Client: The target is a CdiI immunity protein domain-containing protein from Bacillaceae.

Target sequence: MDNFKKPEMLKYFMSGYFNQSVSWSDLEGLATDFKEREPKSMVKQLISELKMLQDVLQKGDKETWREIEKYVNEYSMRYLDFEDGPEFINTVLKAIQ

Starting minibinder: PTILERHEAIFEEIMKLPPKPFVYALNVLADAIYGSIDYDAAVAGGEARSEREIKGLKELHDEVMLKIRESIMEEVAQRAADEEEQQ

Modelled complex:
Amino acid sequence: MDNFKKPEMLKYFMSGYFNQSVSWSDLEGLATDFKEREPKSMVKQLISELKMLQDVLQKGDKETWREIEKYVNEYSMRYLDFEDGPEFINTVLKAIQ
Amino acid sequence: PTILERHEAIFEEIMKLPPKPFVYALNVLADAIYGSIDYDAAVAGGEARSEREIKGLKELHDEVMLKIRESIMEEVAQRAADEEEQQ
């Protein structure tokens, strides 16, 4: 599969901010750190990617969610279940918008 | 050696690894450091850690996480460059 259009910034966030070494209670703070530390272009890209994932959740498209989840979590050693998607996305978007 | 000193020594050895195992090893180290500052893990291992030791562990965790981010950003940049050459 062509890697064009893959959610690269979400992969960056999962790998280097919200990986297995931290807890869900850290998520909002880590998202805030991302917004404060990273260029505005990267923050804008992450927002766009999370909105695309909202569409995947709204459609109930578990297969697409799984493929995205595998990609963004390649290095994070986390598993982001479909049912956890709304809490994850809403928490991060609240902190970075 | 203190737990902080042990983690620092491991970090130095990981920095000698080839590129691909590098990121996975850093992730494992980050998890071990965080577990060292988690109050449940520290309490279960005996005496509570001092504020200075916790600060040192948090700073080391930040450094390891930064190295992970740097590696991933290099990968993203390489993929973007490869796609540009294909067009």
């Amino acid at each position: 599969m062509d890697n064009f259009k893959k959610p690269e910034m979400l992969k960056y966030f999962m790998s280097g901010y919200f990986n297995q070494s931290v807890s869900w209670s850290d998520l909002e703070g880590l998202a805030t750190d991302f917004k404060e530390r990273e260029p505005k272009s990267m923050v804008k890209q992450l927002i766009s990617e999370l909105k695309m994932l909202q569409d995947v959740l709204q459609k109930g498209d578990k297969e697409t969610w799984r493929e995205i989840e595998k990609y963004v979590n390649e290095y994070s050693m986390r598993y982001l279940d479909f049912e956890d998607g709304p809490e994850f996305i809403n928490t991060v978007l609240k902190a970075i918008q | 050696p203190t737990i902080l000193e042990r983690h620092e020594a491991i970090f130095e050895e990981i920095m000698k690894l080839p590129p691909k195992p590098f990121v996975y090893a850093l992730n494992v180290l980050a998890d071990a450091i965080y577990g060292s500052i988690d109050y449940d893990a520290a309490v279960a291992g005996g005496e509570a850690r001092s504020e200075r030791e916790i600060k040192g562990l948090k700073e080391l965790h930040d450094e390891v996480m930064l190295k992970i981010r740097e590696s991933i950003m290099e990968e993203v940049a390489q993929r973007a460059a490869d796609e540009e050459e294909q067009q």

Consultant: All structures here, and the effect of every edit, are inferred from computer predictions rather than measured.

Client: The first step is I68G+R79I. Binder Ile68 rests on target Ser15, while binder Arg79 salt-bridges target Glu8 and hydrogen-bonds to Tyr71. What is the expected affinity change?

Consultant: A large decrease, with no reliable bound arrangement. Glycine probably weakens the helix and isoleucine forfeits a charge pair, but their effects can't be separated.

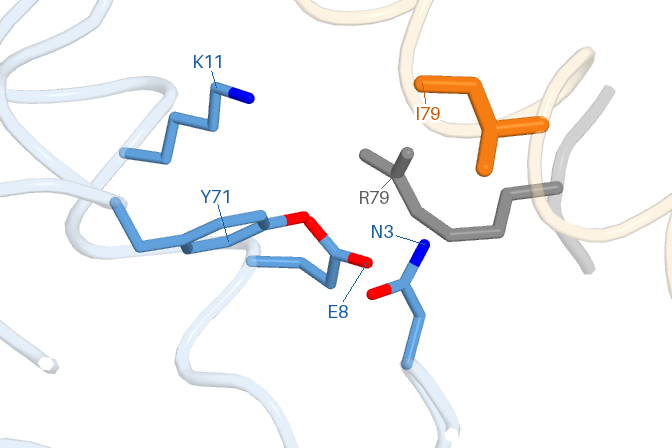
R79I overlaid on the earlier pose, with the old side chain gray, the new one orange, and target Glu8, Lys11 and Tyr71 blue. Dashes in these pictures mark polar contacts in a single prediction; the text counts only contacts that most of the models share.

Client: Binder Asn27 hydrogen-bonds to target Gln20 and the Tyr75 and Ser76 backbone; binder Arg69 lies against target Tyr12, Gly16 and Tyr17. Is N27Y+R69W tolerated without loss of affinity?

Consultant: No, predicted affinity falls sharply, and the binder's placement becomes uncertain. Either ring may be too bulky.

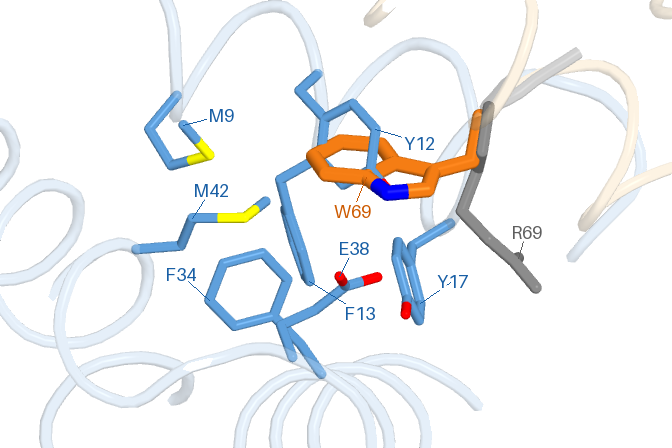
R69W overlaid on the earlier pose, near target Tyr12, Tyr17 and Met42.

Client: Binder Met73 touches target Tyr12 and Met42, and binder Arg79 pairs with target Glu8. Would M73S+R79K bind better or worse than the incumbent, still the starting design?

Consultant: Worse, by prediction. Serine only grazes target Tyr12 and lysine finds no lasting partner, so both may be too short.

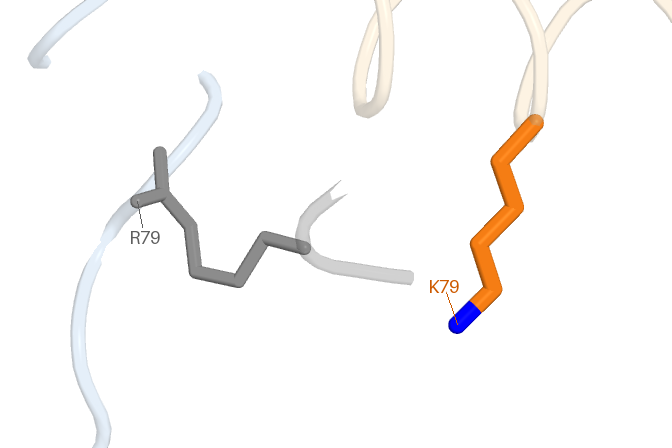
R79K, with the old binder overlaid on the new pose and no target residue close enough to draw.

Client: Binder Val23 touches target Tyr75, and binder Arg69 hydrogen-bonds to the target's Gly16 backbone. Does V23I+R69P outperform the incumbent?

Consultant: No, it is predicted to underperform badly, with no dependable pose. Proline inside a helix is the likelier cause, though it isn't tested alone.

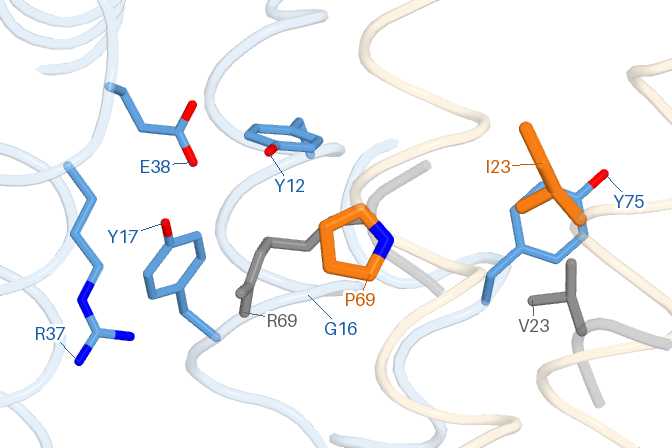
V23I+R69P with target Tyr12, Gly16, Tyr17 and Tyr75.

Client: Binder His61 hydrogen-bonds to target Ser21, and binder Ile68 meets target Ser15. What does H61L+I68Q do to affinity?

Consultant: It lowers predicted affinity greatly, leaving no convincing complex. Losing the hydrogen bond, the nonpolar packing or both could be responsible.

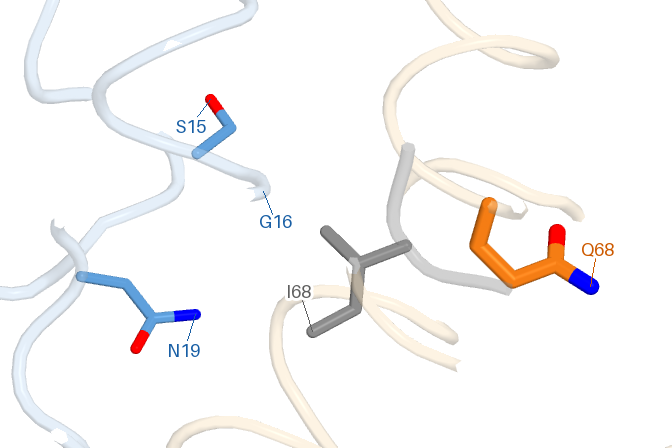
I68Q overlaid on the earlier pose, beside target Ser15, Gly16 and Asn19.

Client: Binder Tyr34 covers target Ser21 and Val22 and hydrogen-bonds to Asp26. What affinity change is expected for Y34A?

Consultant: An increase, making this the incumbent. Alanine keeps only the Ser21 contact, while binder Lys20 gains a salt bridge to target Glu74 and touches Tyr75. Less bulk may let the helix settle better.

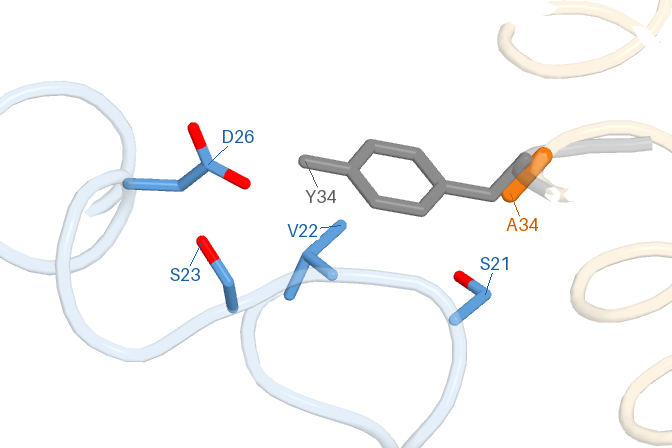
Y34A with target Ser21, Val22 and Asp26.

Client: Binder Met65 sits against target Tyr17 and Asn19, and binder Met73 against target Tyr12 and Met42. Is M65Q+M73R tolerated?

Consultant: No, modelled affinity is lost. Glutamine hydrogen-bonds to target Asn19 and Ser21, and arginine to target Tyr12, also pairing with Glu38. These polar links apparently don't repay the lost methionine packing.

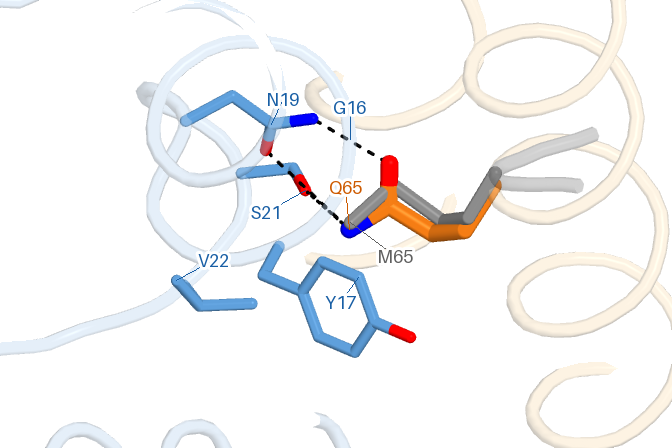
M65Q with target Tyr17, Asn19 and Ser21.

Client: Binder Tyr24 touches target Tyr75 and hydrogen-bonds to the Glu74 backbone; binder Asp31 lies on target Gln20 and Ser21. Would Y24K+D31V bind better or worse?

Consultant: Neither; predicted binding is about the same, so the incumbent stays. Both replacements preserve the packing, which suggests the tyrosine's hydrogen bond is dispensable.

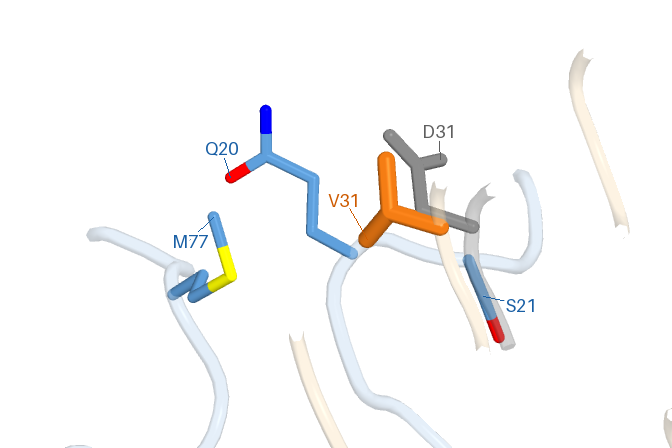
D31V with target Gln20, Ser21 and Met77.

Client: Binder Ala30 just brushes target Ser21. Does A30L outperform the incumbent?

Consultant: No, its predicted binding is far weaker. Leucine presses against Ser21, and binder Asn27 loses hydrogen bonds to target Gln20 and Ser76. Those also vanish harmlessly with Y24K+D31V, so they don't explain the drop; crowding might.

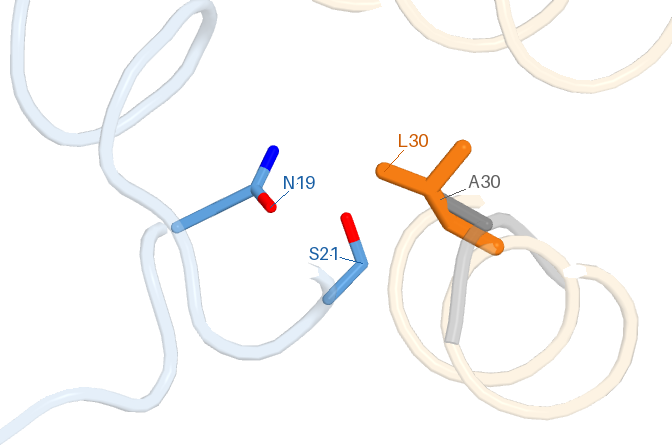
A30L beside target Asn19 and Ser21.

Client: Binder Asn27 hydrogen-bonds to two target loops, and binder Asp31 contacts target Gln20 and Ser21. What does N27M+D31N do to affinity?

Consultant: Nothing meaningful in the prediction, so neither edit is kept. Methionine spreads across target Ser15, Asn19 and Tyr75 through Met77, while the new asparagine hydrogen-bonds to target Gln20 and the Ser21 backbone. These gains may offset the lost bonds.

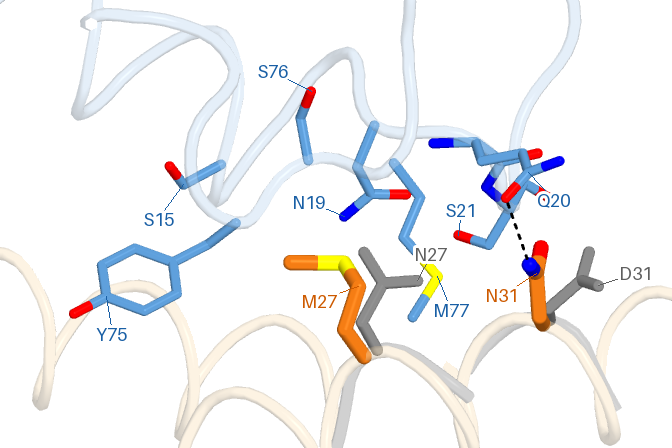
N27M+D31N with target Asn19, Gln20, Ser21, Tyr75 and Met77.

Client: D31V+K58R alters that same aspartate and binder Lys58, which has no stable target contact. What is the expected affinity change?

Consultant: None to speak of, and the incumbent stands. Valine touches target Gln20, Ser21 and Met77, seemingly an even trade, and arginine stays unengaged.

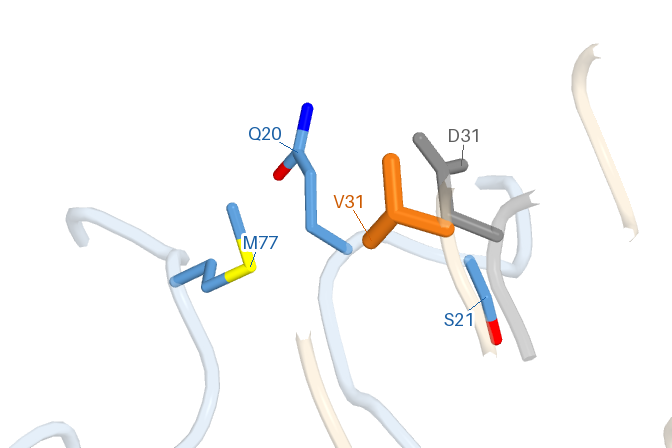
D31V against target Gln20, Ser21 and Met77.

Client: Binder Asp40 has no regular target partner, while binder Ile72 sits among target Tyr12, Ser15 and Tyr75. Is D40L+I72F tolerated?

Consultant: Yes, and predicted affinity even improves, so both join Y34A in the incumbent. Phenylalanine keeps those neighbours and reaches target Lys11; leucine makes no lasting contact. The ring plausibly fills this tyrosine-lined site better, though neither edit is isolated.

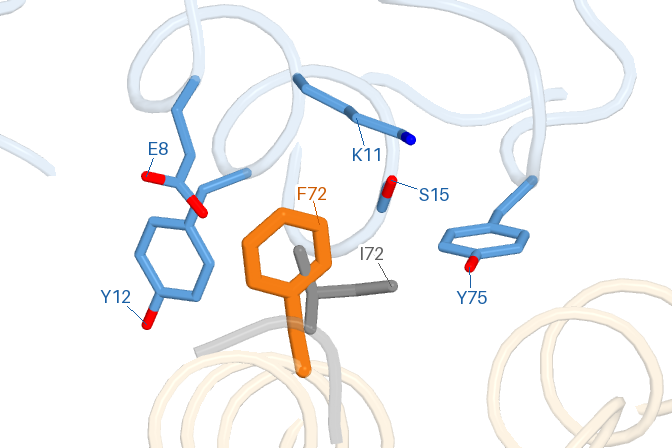
I72F among target Lys11, Tyr12, Ser15 and Tyr75.

Client: Binder Tyr24 now contacts target Tyr75 and Met77, and binder Ala30 grazes target Asn19 and Ser21. Would Y24F+A30L bind better or worse?

Consultant: Far worse, as modelled, with no trustworthy pose. A30L is damaging alone, so it is the main suspect.

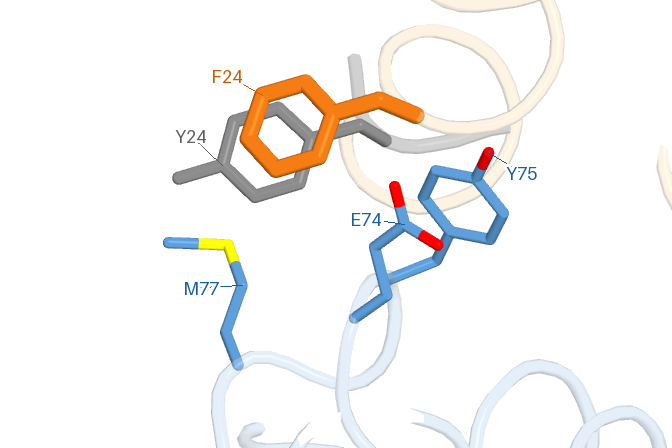
Y24F with target Glu74, Tyr75 and Met77.

Client: Binder Asp31 now touches target Gln20 and Met77. Does D31V alone outperform the incumbent?

Consultant: No, they are predicted to perform alike, and the incumbent stays. Valine adds a contact with target Ser21, apparently worth little.

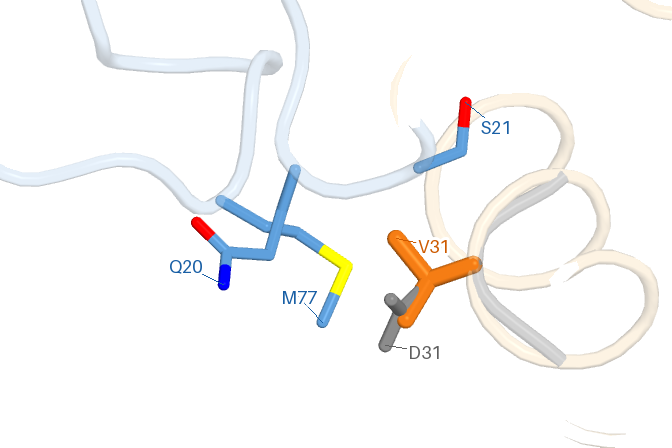
D31V beside target Gln20, Ser21 and Met77.

Client: D31A+E75H changes that aspartate and binder Glu75, which hydrogen-bonds to target Tyr75. What does it do to affinity?

Consultant: It lowers computed affinity. Alanine retains only target Met77, and histidine holds no steady contact. Either loss could matter.

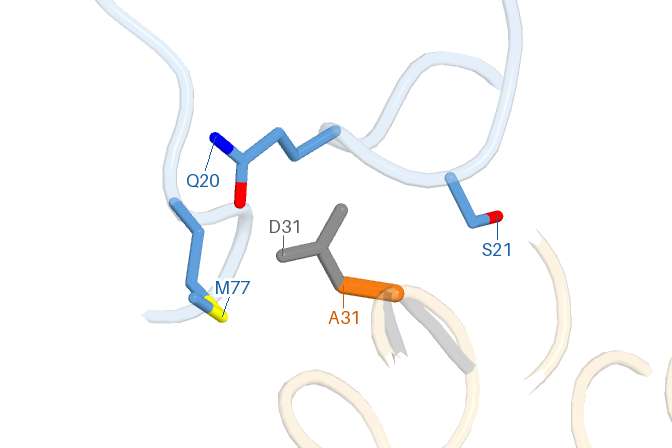
D31A with target Gln20, Ser21 and Met77.

Client: Binder Ala30 skims target Asn19 and Ser21, while binder Leu66 doesn't consistently reach the target. What affinity change is expected for A30L+L66Y?

Consultant: A large decrease, with no well-defined complex. That again fits crowding by leucine at binder position 30, leaving the tyrosine's share unknown.

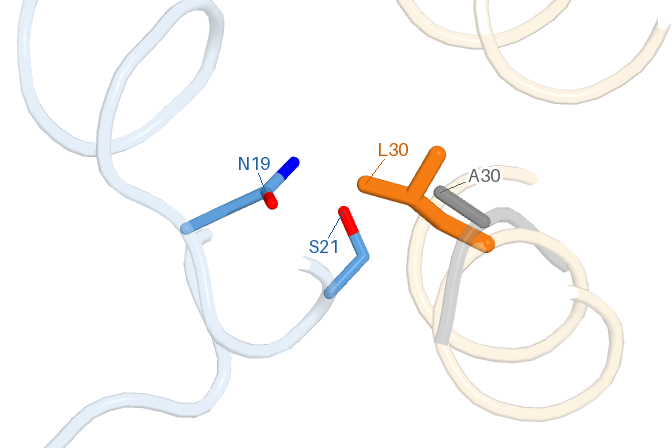
A30L overlaid on the earlier pose, beside target Asn19 and Ser21.

Client: Binder Phe22 has no stable target contact, and binder Asp31 still meets target Gln20 and Met77. Is F22R+D31V tolerated?

Consultant: Yes, and predicted affinity improves greatly; both edits enter the incumbent. Valine contacts target Gln20, Ser21 and Met77, and binder Lys20 regains its hold on target Glu74 and Tyr75, lost with D40L+I72F. Since D31V alone is neutral, F22R appears decisive, by itself or together with valine. The arginine has no steady target partner, so direct contacts don't explain its effect.

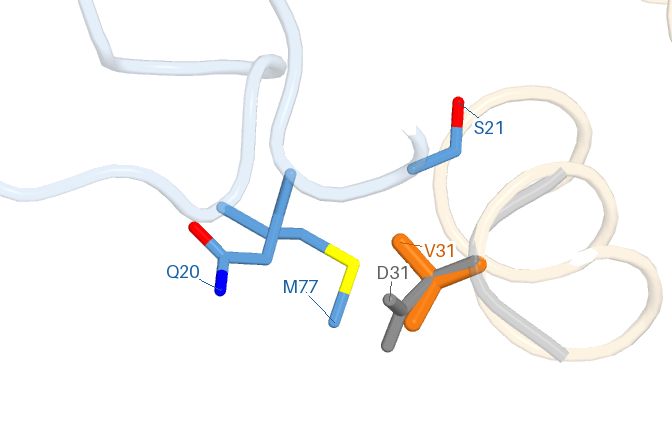
D31V near target Gln20, Ser21 and Met77.

Client: Binder Tyr24 now hydrogen-bonds to target Glu74 and leans on it and Tyr75. Would Y24K bind better or worse?

Consultant: About the same, by prediction, so tyrosine stays. Lysine keeps the Tyr75 contact, which may be all this position needs.

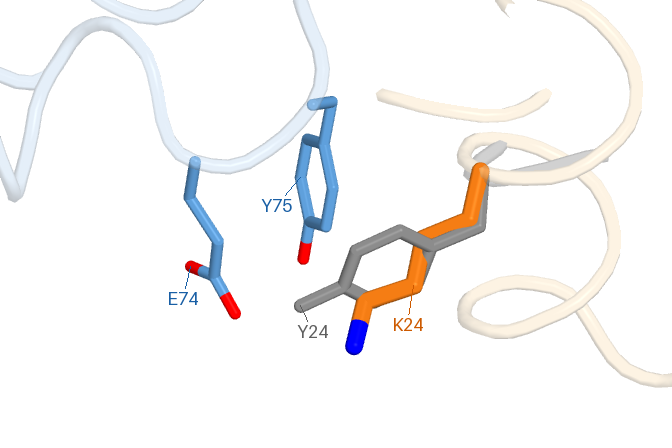
Y24K with target Glu74 and Tyr75.

Client: Binder Ile68 rests on target Ser15 and Gly16. Does I68H outperform the incumbent?

Consultant: No, it is predicted to bind far worse. Histidine touches target Tyr12 and hydrogen-bonds to Ser15, but the binder shifts: its Asn27 loses the bond to target Asn19, and its Val28 leaves target Met77. A polar ring probably fits poorly so close to the target helix.

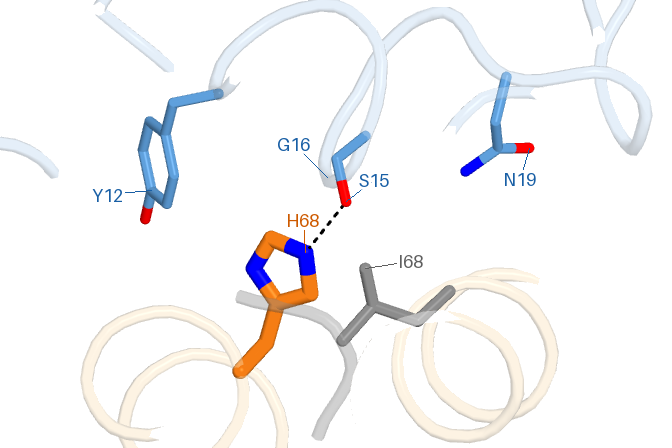
I68H with target Tyr12, Ser15, Gly16 and Asn19.

Client: Which design ranks best overall?

Consultant: The one carrying F22R+D31V+Y34A+D40L+I72F, which has a confidently modelled interface and is predicted to bind far better than the start.

Final sequence: PTILERHEAIFEEIMKLPPKPRVYALNVLAVAIAGSIDYLAAVAGGEARSEREIKGLKELHDEVMLKIRESFMEEVAQRAADEEEQQ

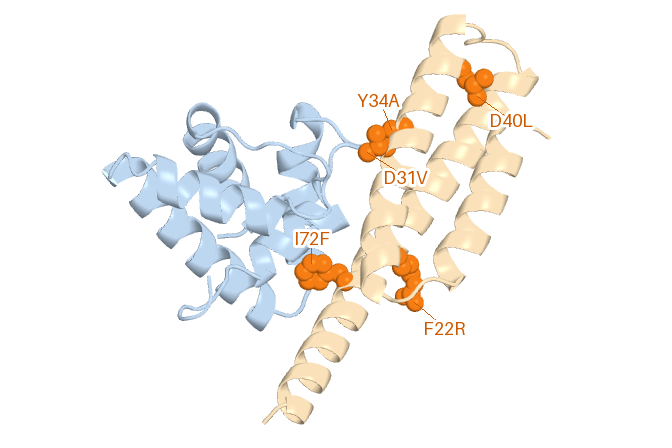
The final complex, with the target pale blue, the binder pale orange and side chains that differ from the start as orange spheres.

Client: What does this target want from a binder?

Consultant: The predictions favor two helices sharing the interface. One supplies nonpolar packing: binder Met65 on target Tyr17 and Asn19, binder Ile68 on target Ser15 and Gly16, binder Phe72 between target Tyr12 and Tyr75, and binder Met73 on target Tyr12 and Met42. Polar links accompany it, from binder His61, Arg69 and Arg79 to target Ser21, the Gly16 backbone and Glu8, respectively. Most are only varied in paired edits, so their individual weights are uncertain.

The other helix follows the target's loops, where the predictions favor small side chains at binder positions 30 and 34, beside target Ser21. Binder Lys20 pairs with target Glu74. Binder positions 24, 27 and 31 accept several side chains that maintain packing, and arginine is preferred to phenylalanine at 22, at least alongside Val31.

The predictions disfavor leucine at binder position 30 and histidine at 68, as well as the pairs that replace the binder's Ile68, Arg69, Met73 or Arg79. Extra hydrogen bonds are no assurance of better predicted binding when they cost a snug fit.